# Reading a minibinder interface through its mutants

The target is coiled-coil domain-containing protein 115.

Target sequence: MAATVEHLDQICTTLDKLTLDALTLMQEEIDLKINAENAMIGGETHLAKTRYILGHNSVSNLQLPTENSPEFNALTVVHTNDDEYGVKQFDLESHKPDNETYLNPSKWFGYLVPHDLQFAQNLYRQALQWLVQAANVQNRLRENCLQIKQLKELKQELSSN

Starting binder, a 92-residue minibinder: MSKFPELDDEEYLEKARALERAVERLSDWREERRGIDEDDEEDQEELERLLEELIEKVAEGDMDFDELDEIIEEIIEIAEELFSRWFRFFDF

Predicted structure:
């Protein structure tokens, strides 16, 4: 009886923490996704200015890093890992441009790199960072909800006995 | 024995209001984009209603965890549906 009451208190304390964390995770997911979409809109705007300055045919979606040919290593890579609890985590790996392993996509557009193209690349890179964070938050929220369900079942079982 | 240990009402109110403000930012952001789907609008309105209900019940100070949990579970379910539609298409 005393051990059951201690277990119920531990379960309720854990449920309270998980519930509070879930509220924060939902808020974080919204803010991260808004930031990512605003960065992508900004990137599109700067890319459009670059196309106007250089002529329409000089810059296209096929020349952006996210559409690199199979002959090149990607400058930015997303890795999938498991955390200590088996929850899927996504890591963003960014490589600095060099001429040996990773090609800087700016070199595909000719000799001079317009200022707006550099802004677009930076904004798309920021967007990817926020999207990876948002995906990780979503996975944490999903796991959090599963733990809440499991603990609620355990709580009902202990309360019935 | 019928109630959970005492809840930290201040922490629940803080986080619920932060989430409510984030949902408002989402609604404002989508309105500016002219891209609000009818289903997204309905889910956002229901999410706001549930958050206001959560805030009111917590502020009353006599809500037990089972009542709180039911509201939060519904909030999570609607938020997950909204989030899944947000990134449904990725052509990268």
């Amino acid at each position: 009886m005393a051990a059951t009451v201690e277990h119920l208190d531990q379960i309720c304390t854990t449920l309270d923490k998980l519930t509070l964390d879930a509220l924060t995770l939902m808020q974080e997911e919204i803010d991260l996704k808004i930031n990512a979409e605003n960065a992508m809109i900004g990137g599109e705007t700067h890319l459009a200015k670059t196309r106007y300055i250089l002529g329409h045919n000089s810059v296209s979606n096929l020349q952006l890093p996210t559409e690199n040919s199979p002959e090149f290593n990607a400058l930015t890579v997303v890795h999938t890992n498991d955390d200590e609890y088996g929850v899927k985590q996504f890591d963003l790996e960014s490589h600095k441009p060099d001429n040996e392993t990773y090609l800087n996509p700016s070199k595909w557009f000719g000799y001079l790199v317009p200022h707006d193209l550099q802004f677009a690349q930076n904004l798309y890179r920021q967007a990817l960072q926020w999207l990876v964070q948002a995906a990780n938050v979503q996975n944490r929220l999903r796991e959090n909800c599963l733990q809440i369900k499991q603990l609620k079942e355990l709580k009902q079982e202990l309360s019935s006995n | 024995m019928s109630k959970f240990p005492e809840l930290d009402d201040e922490e629940y109110l803080e986080k619920a209001r932060a989430l409510e403000r984030a949902v408002e930012r989402l609604s404002d952001w989508r309105e500016e984009r002219r891209g609000i789907d009818e289903d997204d609008e309905e889910d956002q309105e229901e999410l706001e209603r549930l958050l206001e209900e959560l805030i009111e019940k917590v502020a009353e100070g006599d809500m037990d965890f089972d009542e709180l949990d039911e509201i939060i579970e519904e909030i999570i379910e609607i938020a997950e549906e909204l989030f899944s539609r947000w990134f449904r298409f990725f052509d990268f």

Every structure and outcome here is a computed prediction, and none has been tested experimentally.

## 1. Leu54Gln/Asp66Glu

The starting binder is our baseline. Its Leu54, in helix 2, grazes the target's Leu23, while Asp66, in helix 3, forms a salt bridge with the target's Lys155. Is the binder improved by Leu54Gln/Asp66Glu?

It appears not; predicted binding worsens. Neither new residue holds a contact, and the binder's Tyr12 loses its hydrogen bond to the target's Asp16. Glutamate keeps the charge, but its extra length may misplace it.

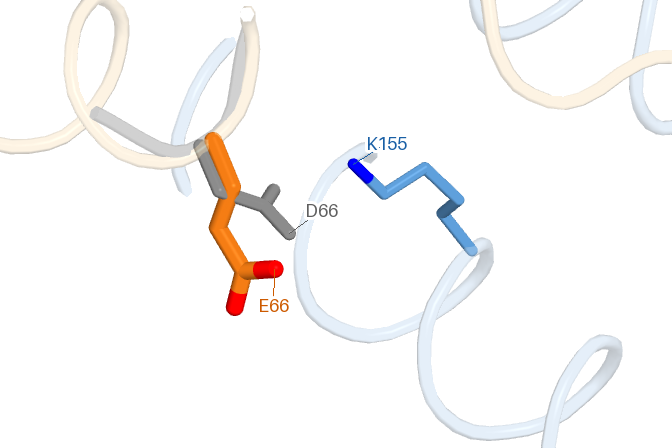
Asp66Glu near the target's Lys155, with the old side chain gray, the new one orange and target residues blue. Dashes in these pictures mark polar contacts in a single prediction; the text follows the consensus of the predictions, so the two can differ.

## 2. Phe4Leu/Ala16Ser

The binder's Phe4, in the opening loop, rests against the target's Cys12 and Lys155. Ala16, in helix 1, brushes the target's Leu23. Say we engineer in Phe4Leu/Ala16Ser: gain, loss or no real change?

No real change is predicted. Leucine lets go of the target, while serine keeps alanine's light touch. The loop contact seems dispensable.

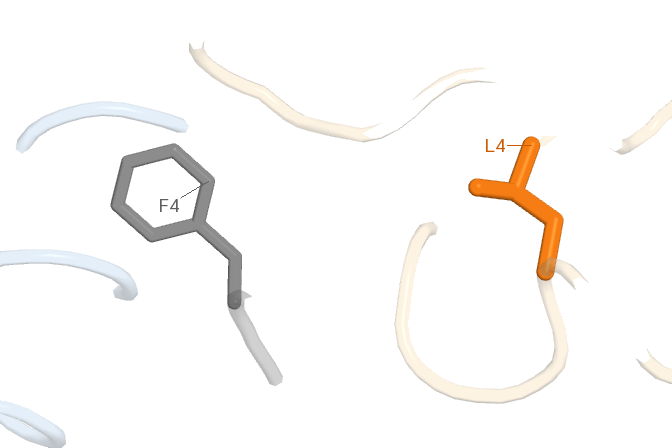
Phe4Leu, with the old binder laid onto the new pose and no target residue near enough to draw.

## 3. Leu54Phe/Asp69Ala

The binder's Leu54 just reaches the target's Leu23, and Asp69, in helix 3, lies against the target's Lys152 in a salt bridge. Is Leu54Phe/Asp69Ala likely to strengthen binding?

No, the prediction is neutral. Phenylalanine meets the target's Thr19 and Leu23, while alanine still touches Lys152 but cannot pair with its charge. Either the bridge matters little or the added packing offsets its loss.

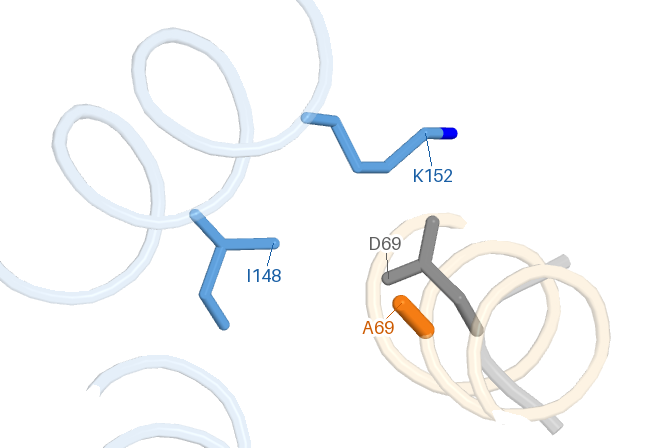
Asp69Ala beside the target's Ile148 and Lys152.

## 4. Asp9Met/Phe83Ser

The binder's Asp9, in helix 1, has no lasting contact with the target. Phe83, in helix 3, sits against the target's Glu29 and Ile30. What is the expected effect of Asp9Met/Phe83Ser?

It is expected to diminish binding. Methionine finds no partner, and serine hydrogen-bonds to the target's Glu29, Lys33 and Gln138. These bonds, competing with water, probably cannot repay the loss of a ring covering Ile30, though the methionine may contribute to the decline.

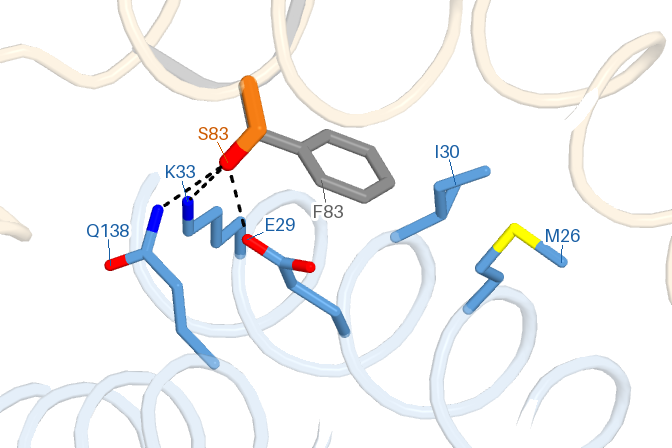
Phe83Ser among the target's Met26, Glu29, Ile30, Lys33 and Gln138.

## 5. Lys15Phe

In helix 1, the binder's Lys15 lies along the target's Leu20 and Leu23 and hydrogen-bonds to its Thr24. Is Lys15Phe worth pursuing?

No, it is predicted to bind far worse. The complex is too uncertain to read contacts from. Lysine offers a flexible carbon chain for the leucines and a polar tip for the threonine, a combination that a rigid ring presumably cannot imitate.

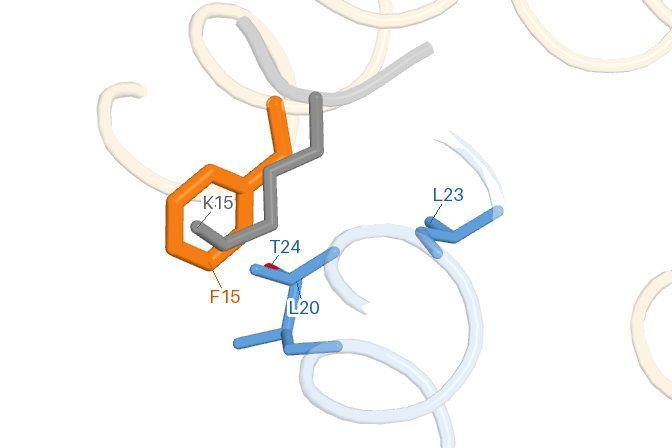
Lys15Phe with the target's Leu20, Leu23 and Thr24.

## 6. Ala22Arg/Phe87Arg

The binder's Ala22, in helix 1, touches the target's Gln27 and Ile30. Phe87, in the closing loop, leans on the target's Lys33. How does predicted affinity respond to Ala22Arg/Phe87Arg?

It holds steady. Arg22 keeps alanine's contacts and adds a salt bridge to the target's Asp31, while Arg87 only skims Lys33. A gain at one site may cancel a loss at the other, or both may be unimportant.

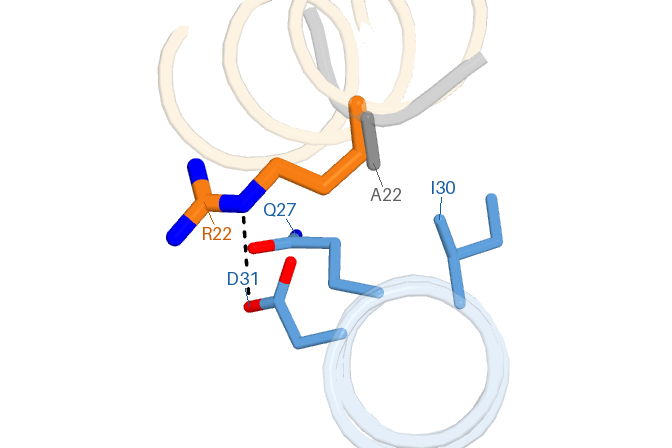
Ala22Arg beside the target's Gln27, Ile30 and Asp31.

## 7. Ala22Asp/Glu80Gly

The binder's Ala22 faces the target's Gln27 and Ile30, and Glu80, in helix 3, lightly touches the target's Arg142 and Cys145. Does Ala22Asp/Glu80Gly improve the binder?

It appears not; modelled binding weakens. Asp22 hydrogen-bonds to Gln27 and still meets Ile30, but brings its negative charge close to the target's Asp31. Gly80 makes no contact. Charge repulsion and glycine's tendency to loosen helices are both plausible causes.

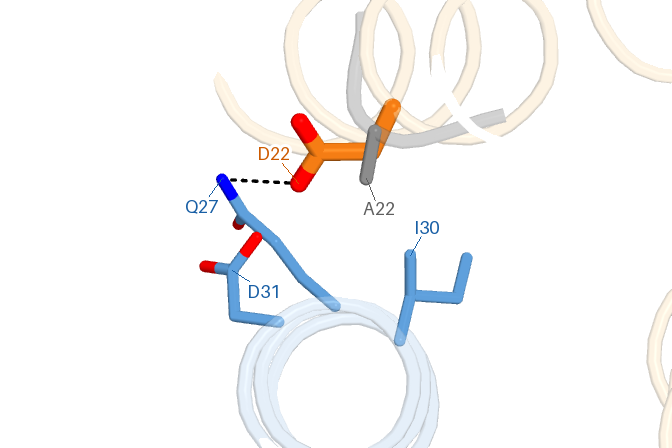
Ala22Asp with the target's Gln27, Ile30 and Asp31.

## 8. Ala22Thr

Suppose Ala22Thr alone replaces the binder's methyl group against the target's Gln27 and Ile30. Would binding gain, lose or stay put?

It is predicted to stay put. Threonine touches the same residues. With arginine also accommodated, this position seems to have spare room, which points to charge more than size if Asp22 was at fault.

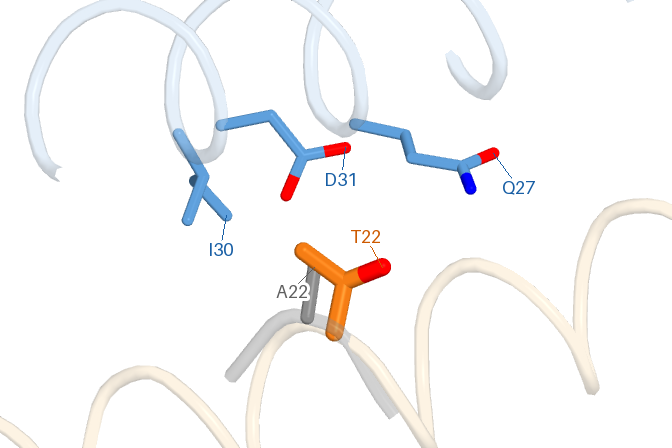
Ala22Thr next to the target's Gln27, Ile30 and Asp31.

## 9. Phe83Gln/Phe87Met

The binder's Phe83 covers the target's Glu29 and Ile30, and Phe87 meets the target's Lys33. Is tighter binding likely with Phe83Gln/Phe87Met?

No, the prediction is much weaker binding. Methionine preserves the Lys33 contact, but glutamine keeps only Glu29. As with serine, a polar residue at 83 abandons the hydrophobic Ile30, making it the likelier cause, although the mutations are not separated.

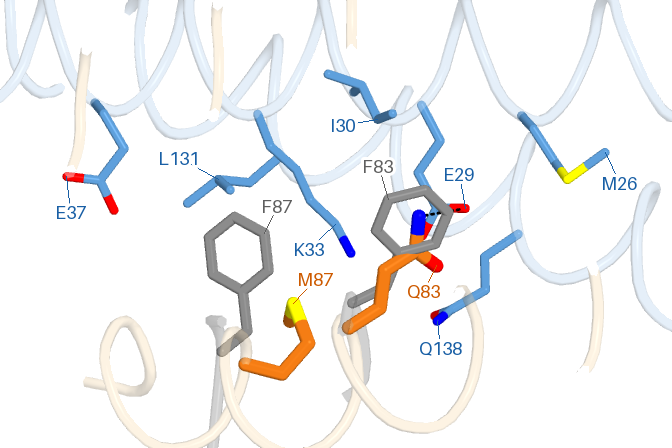
Phe83Gln/Phe87Met amid target residues including Glu29, Ile30 and Lys33.

## 10. Phe65Met/Ile75Met

In helix 3, the binder's Phe65 rests on the target's Leu15, and Ile75 on the target's Met26. What should we expect from Phe65Met/Ile75Met?

Binding is expected to decline. Met75 stays with Met26, but Met65 leaves Leu15 and merely brushes the target's Asp16. The binder's Tyr12 also loses its hydrogen bond to Asp16, and Asp69 its salt bridge to the target's Lys152. A slender chain may fill the space less well than a ring.

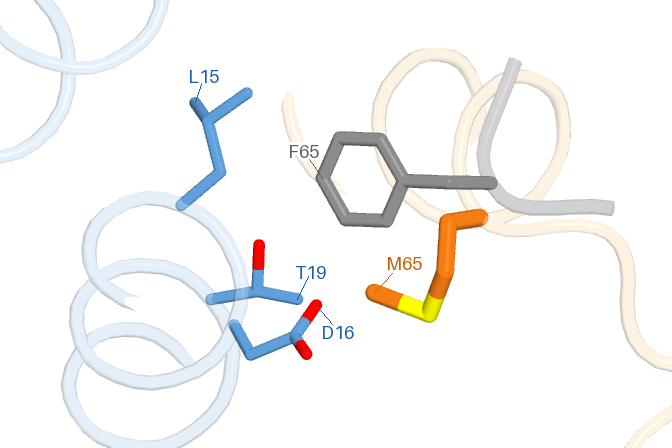
Phe65Met near the target's Leu15, Asp16 and Thr19.

## 11. Ile75Met

Now only the binder's Ile75, which contacts the target's Met26, is replaced. Is Ile75Met worth pursuing by itself?

Not for binding, which is predicted to be unchanged. Methionine keeps the same hydrophobic contact. This points to Phe65Met as the source of the previous decline.

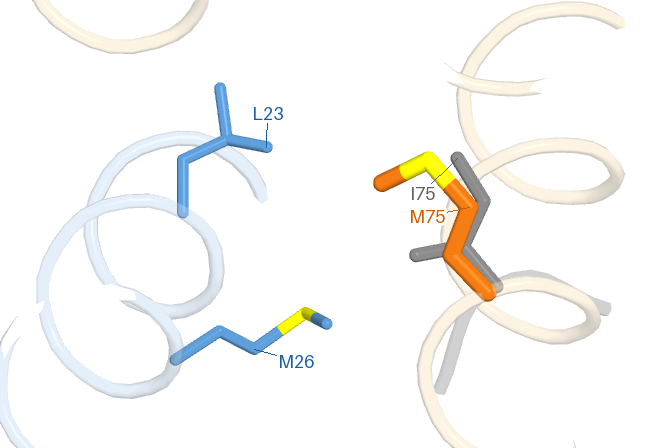
Ile75Met beside the target's Leu23 and Met26.

## 12. Tyr12Asp/Leu19Tyr

In helix 1, the binder's Tyr12 hydrogen-bonds to the target's Asp16 and lies across Asp16, Thr19 and Leu20. The binder's Leu19 nestles against the target's Met26 and Gln27. What happens to predicted affinity with Tyr12Asp/Leu19Tyr?

It falls sharply, and no reliable binding arrangement emerges. Aspartate would face a like charge without the ring's packing, while tyrosine may be too bulky for leucine's place. Either could be enough.

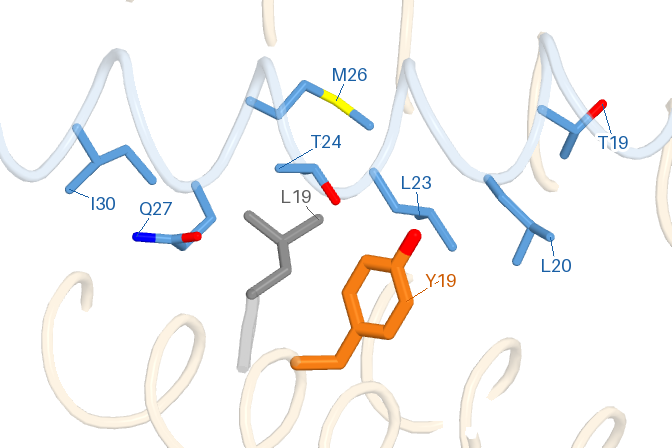
Leu19Tyr laid onto the baseline's pose, among target residues including Leu23, Met26, Gln27 and Ile30.

## 13. Lys15Ser/Glu80Phe

The binder's Lys15 spans the target's Leu20, Leu23 and Thr24, while Glu80 sits at the fringe of the target's Arg142 and Cys145. Is Lys15Ser/Glu80Phe an improvement?

Apparently not; computed binding worsens. Phe80 settles against the target's Leu141 and Arg142, but serine retains only Leu23, and the binder's Tyr12 loses its hydrogen bond to the target's Asp16. The result fits a need for lysine's reach and polar tip, though Phe80 may share the blame.

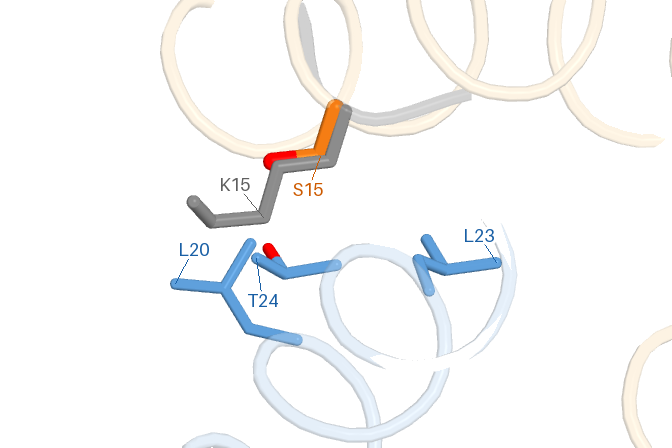
Lys15Ser with the target's Leu20, Leu23 and Thr24.

## 14. Phe83Trp/Trp86Phe

In helix 3, the binder's Phe83 meets the target's Glu29 and Ile30, and Trp86 lies against the target's Lys33. Say we swap the rings with Phe83Trp/Trp86Phe: gain, loss or neither?

A loss is predicted. Trp83 keeps the old contacts and adds the target's Met26, but Phe86 no longer holds on to the target. The lost contact at 86 or crowding at 83 could explain it.

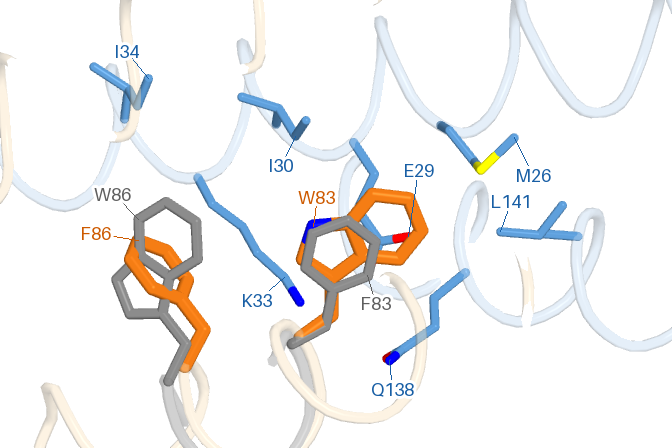
Phe83Trp/Trp86Phe among target residues including Met26, Glu29, Ile30 and Lys33.

## 15. Glu11Asp/Leu19Trp

In helix 1, the binder's Glu11 touches the target's Leu20, and Leu19 fits against the target's Met26 and Gln27. Is Glu11Asp/Leu19Trp likely to strengthen binding?

No, it is predicted to weaken it greatly, leaving the binder's placement uncertain. Both mutants with a large ring at 19 fare this way, suggesting limited space, although each carries another mutation.

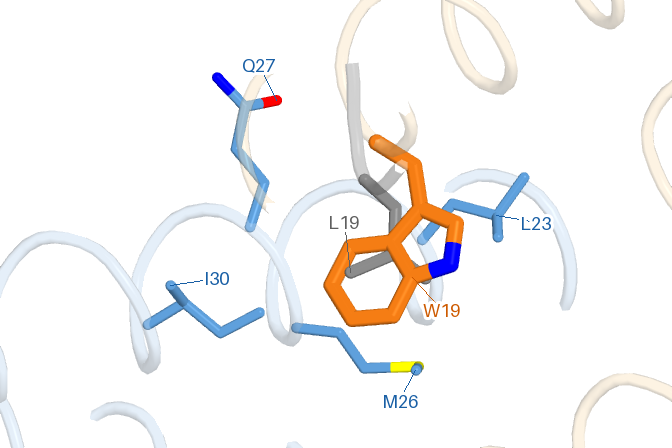
Leu19Trp with the target's Leu23, Met26, Gln27 and Ile30.

## 16. Trp29Phe

In helix 1, the binder's Trp29 lies against the target's Ile34, Glu37 and Asn38 and hydrogen-bonds to Asn38. What effect is expected from Trp29Phe?

It is expected to enhance binding, and this mutant becomes the baseline. Phenylalanine gives up the hydrogen bond but keeps the packing and also reaches the target's Ile41. The binder's Trp86 now meets the target's Ile30. The smaller ring probably seats better along the helix, outweighing the lost bond.

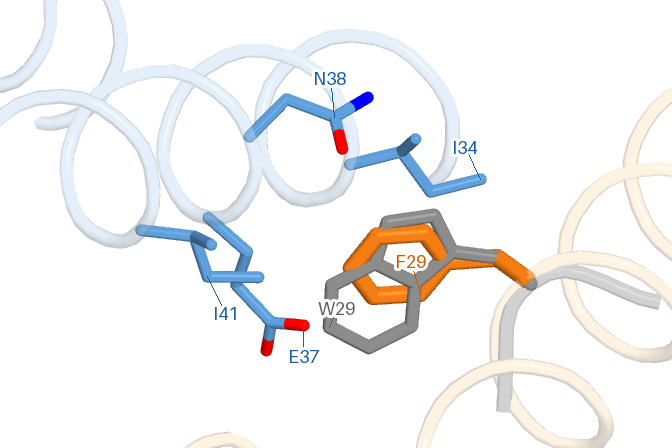
Trp29Phe against the target's Ile34, Glu37, Asn38 and Ile41.

## 17. Tyr12Lys

The binder's Tyr12 still hydrogen-bonds to the target's Asp16 and covers Asp16, Thr19 and Leu20. Is it worth adding Tyr12Lys to the new baseline?

No, predicted binding is far worse. Lysine forms a salt bridge with Asp16 and touches Leu20, but loses Thr19. Farther along, the binder's Ala79 and Trp86 part from the target's Met26 and Ile30. Complementary charge seems a poor substitute for a broad ring with a hydroxyl, which Asp12 also lacked.

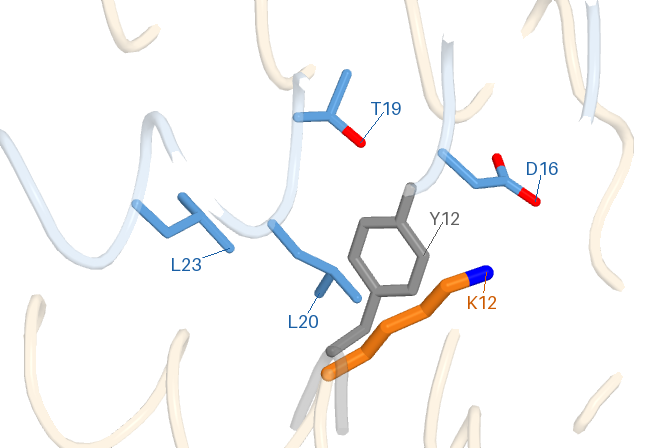
Tyr12Lys beside the target's Asp16, Thr19, Leu20 and Leu23.

## 18. Asp69Val/Phe90Leu

In this baseline, the binder's Asp69 touches the target's Lys152 without a salt bridge, and Phe90, in the closing loop, rests on the target's Glu37. Which way does Asp69Val/Phe90Leu move predicted affinity?

It rises, and both mutations are kept. Valine lightly touches the target's Thr19, Ile148 and Lys152, while leucine shifts to the target's Lys33 and Leu131. The binder's Tyr12 gains hydrogen bonds to the target's Thr19 and the backbone of Asp16. Better hydrophobic matching may be responsible, but neither mutation can be credited alone.

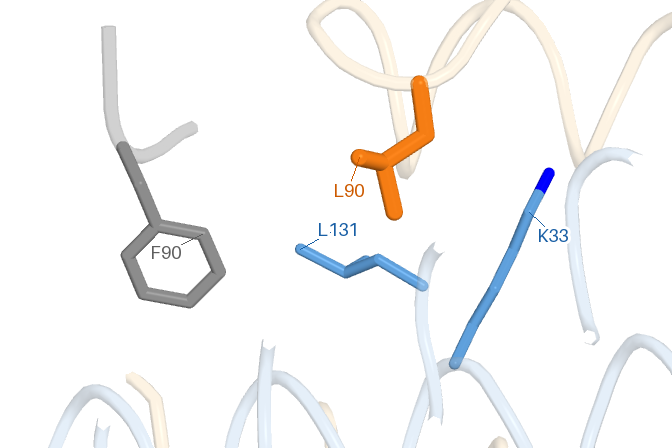
Phe90Leu by the target's Lys33 and Leu131, with the old binder laid onto the new pose.

## What the target wants from a binder

The best design is Trp29Phe/Asp69Val/Phe90Leu. It is predicted to bind far better than the starting binder, with a confidently modelled interface.

Final sequence: MSKFPELDDEEYLEKARALERAVERLSDFREERRGIDEDDEEDQEELERLLEELIEKVAEGDMDFDELVEIIEEIIEIAEELFSRWFRFLDF

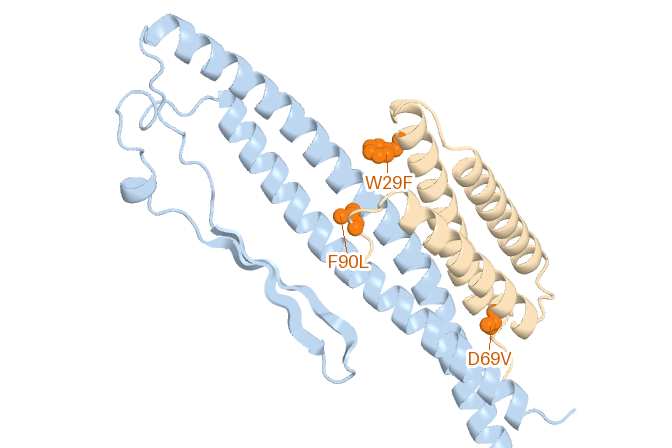
The final complex, with the target pale blue, the binder pale orange and side chains that differ from the start as orange spheres.

The predictions favor close packing along the target's helical face from Leu15 to Ile41, supplied mainly by binder helices 1 and 3.

On helix 1, they favor tyrosine at 12, for both packing and hydrogen bonding, and lysine at 15, whose chain and tip serve different target residues. Position 19 appears to need a leucine-sized hydrophobic side chain, and 29 prefers phenylalanine to tryptophan.

On helix 3, they favor phenylalanine at 65, near the target's Leu15, and at 83, over the target's Ile30, along with keeping Trp86. Valine at 69 and leucine at loop position 90 are favored as a pair. Binder positions 4, 16, 22 and 75 tolerate some variation.

The predictions argue against charged replacements for the binder's Tyr12, rings at 15 or 19, polar residues at 83 and probably negative charge near the target's Asp31. They give little reason to trade good packing for a new hydrogen bond or salt bridge.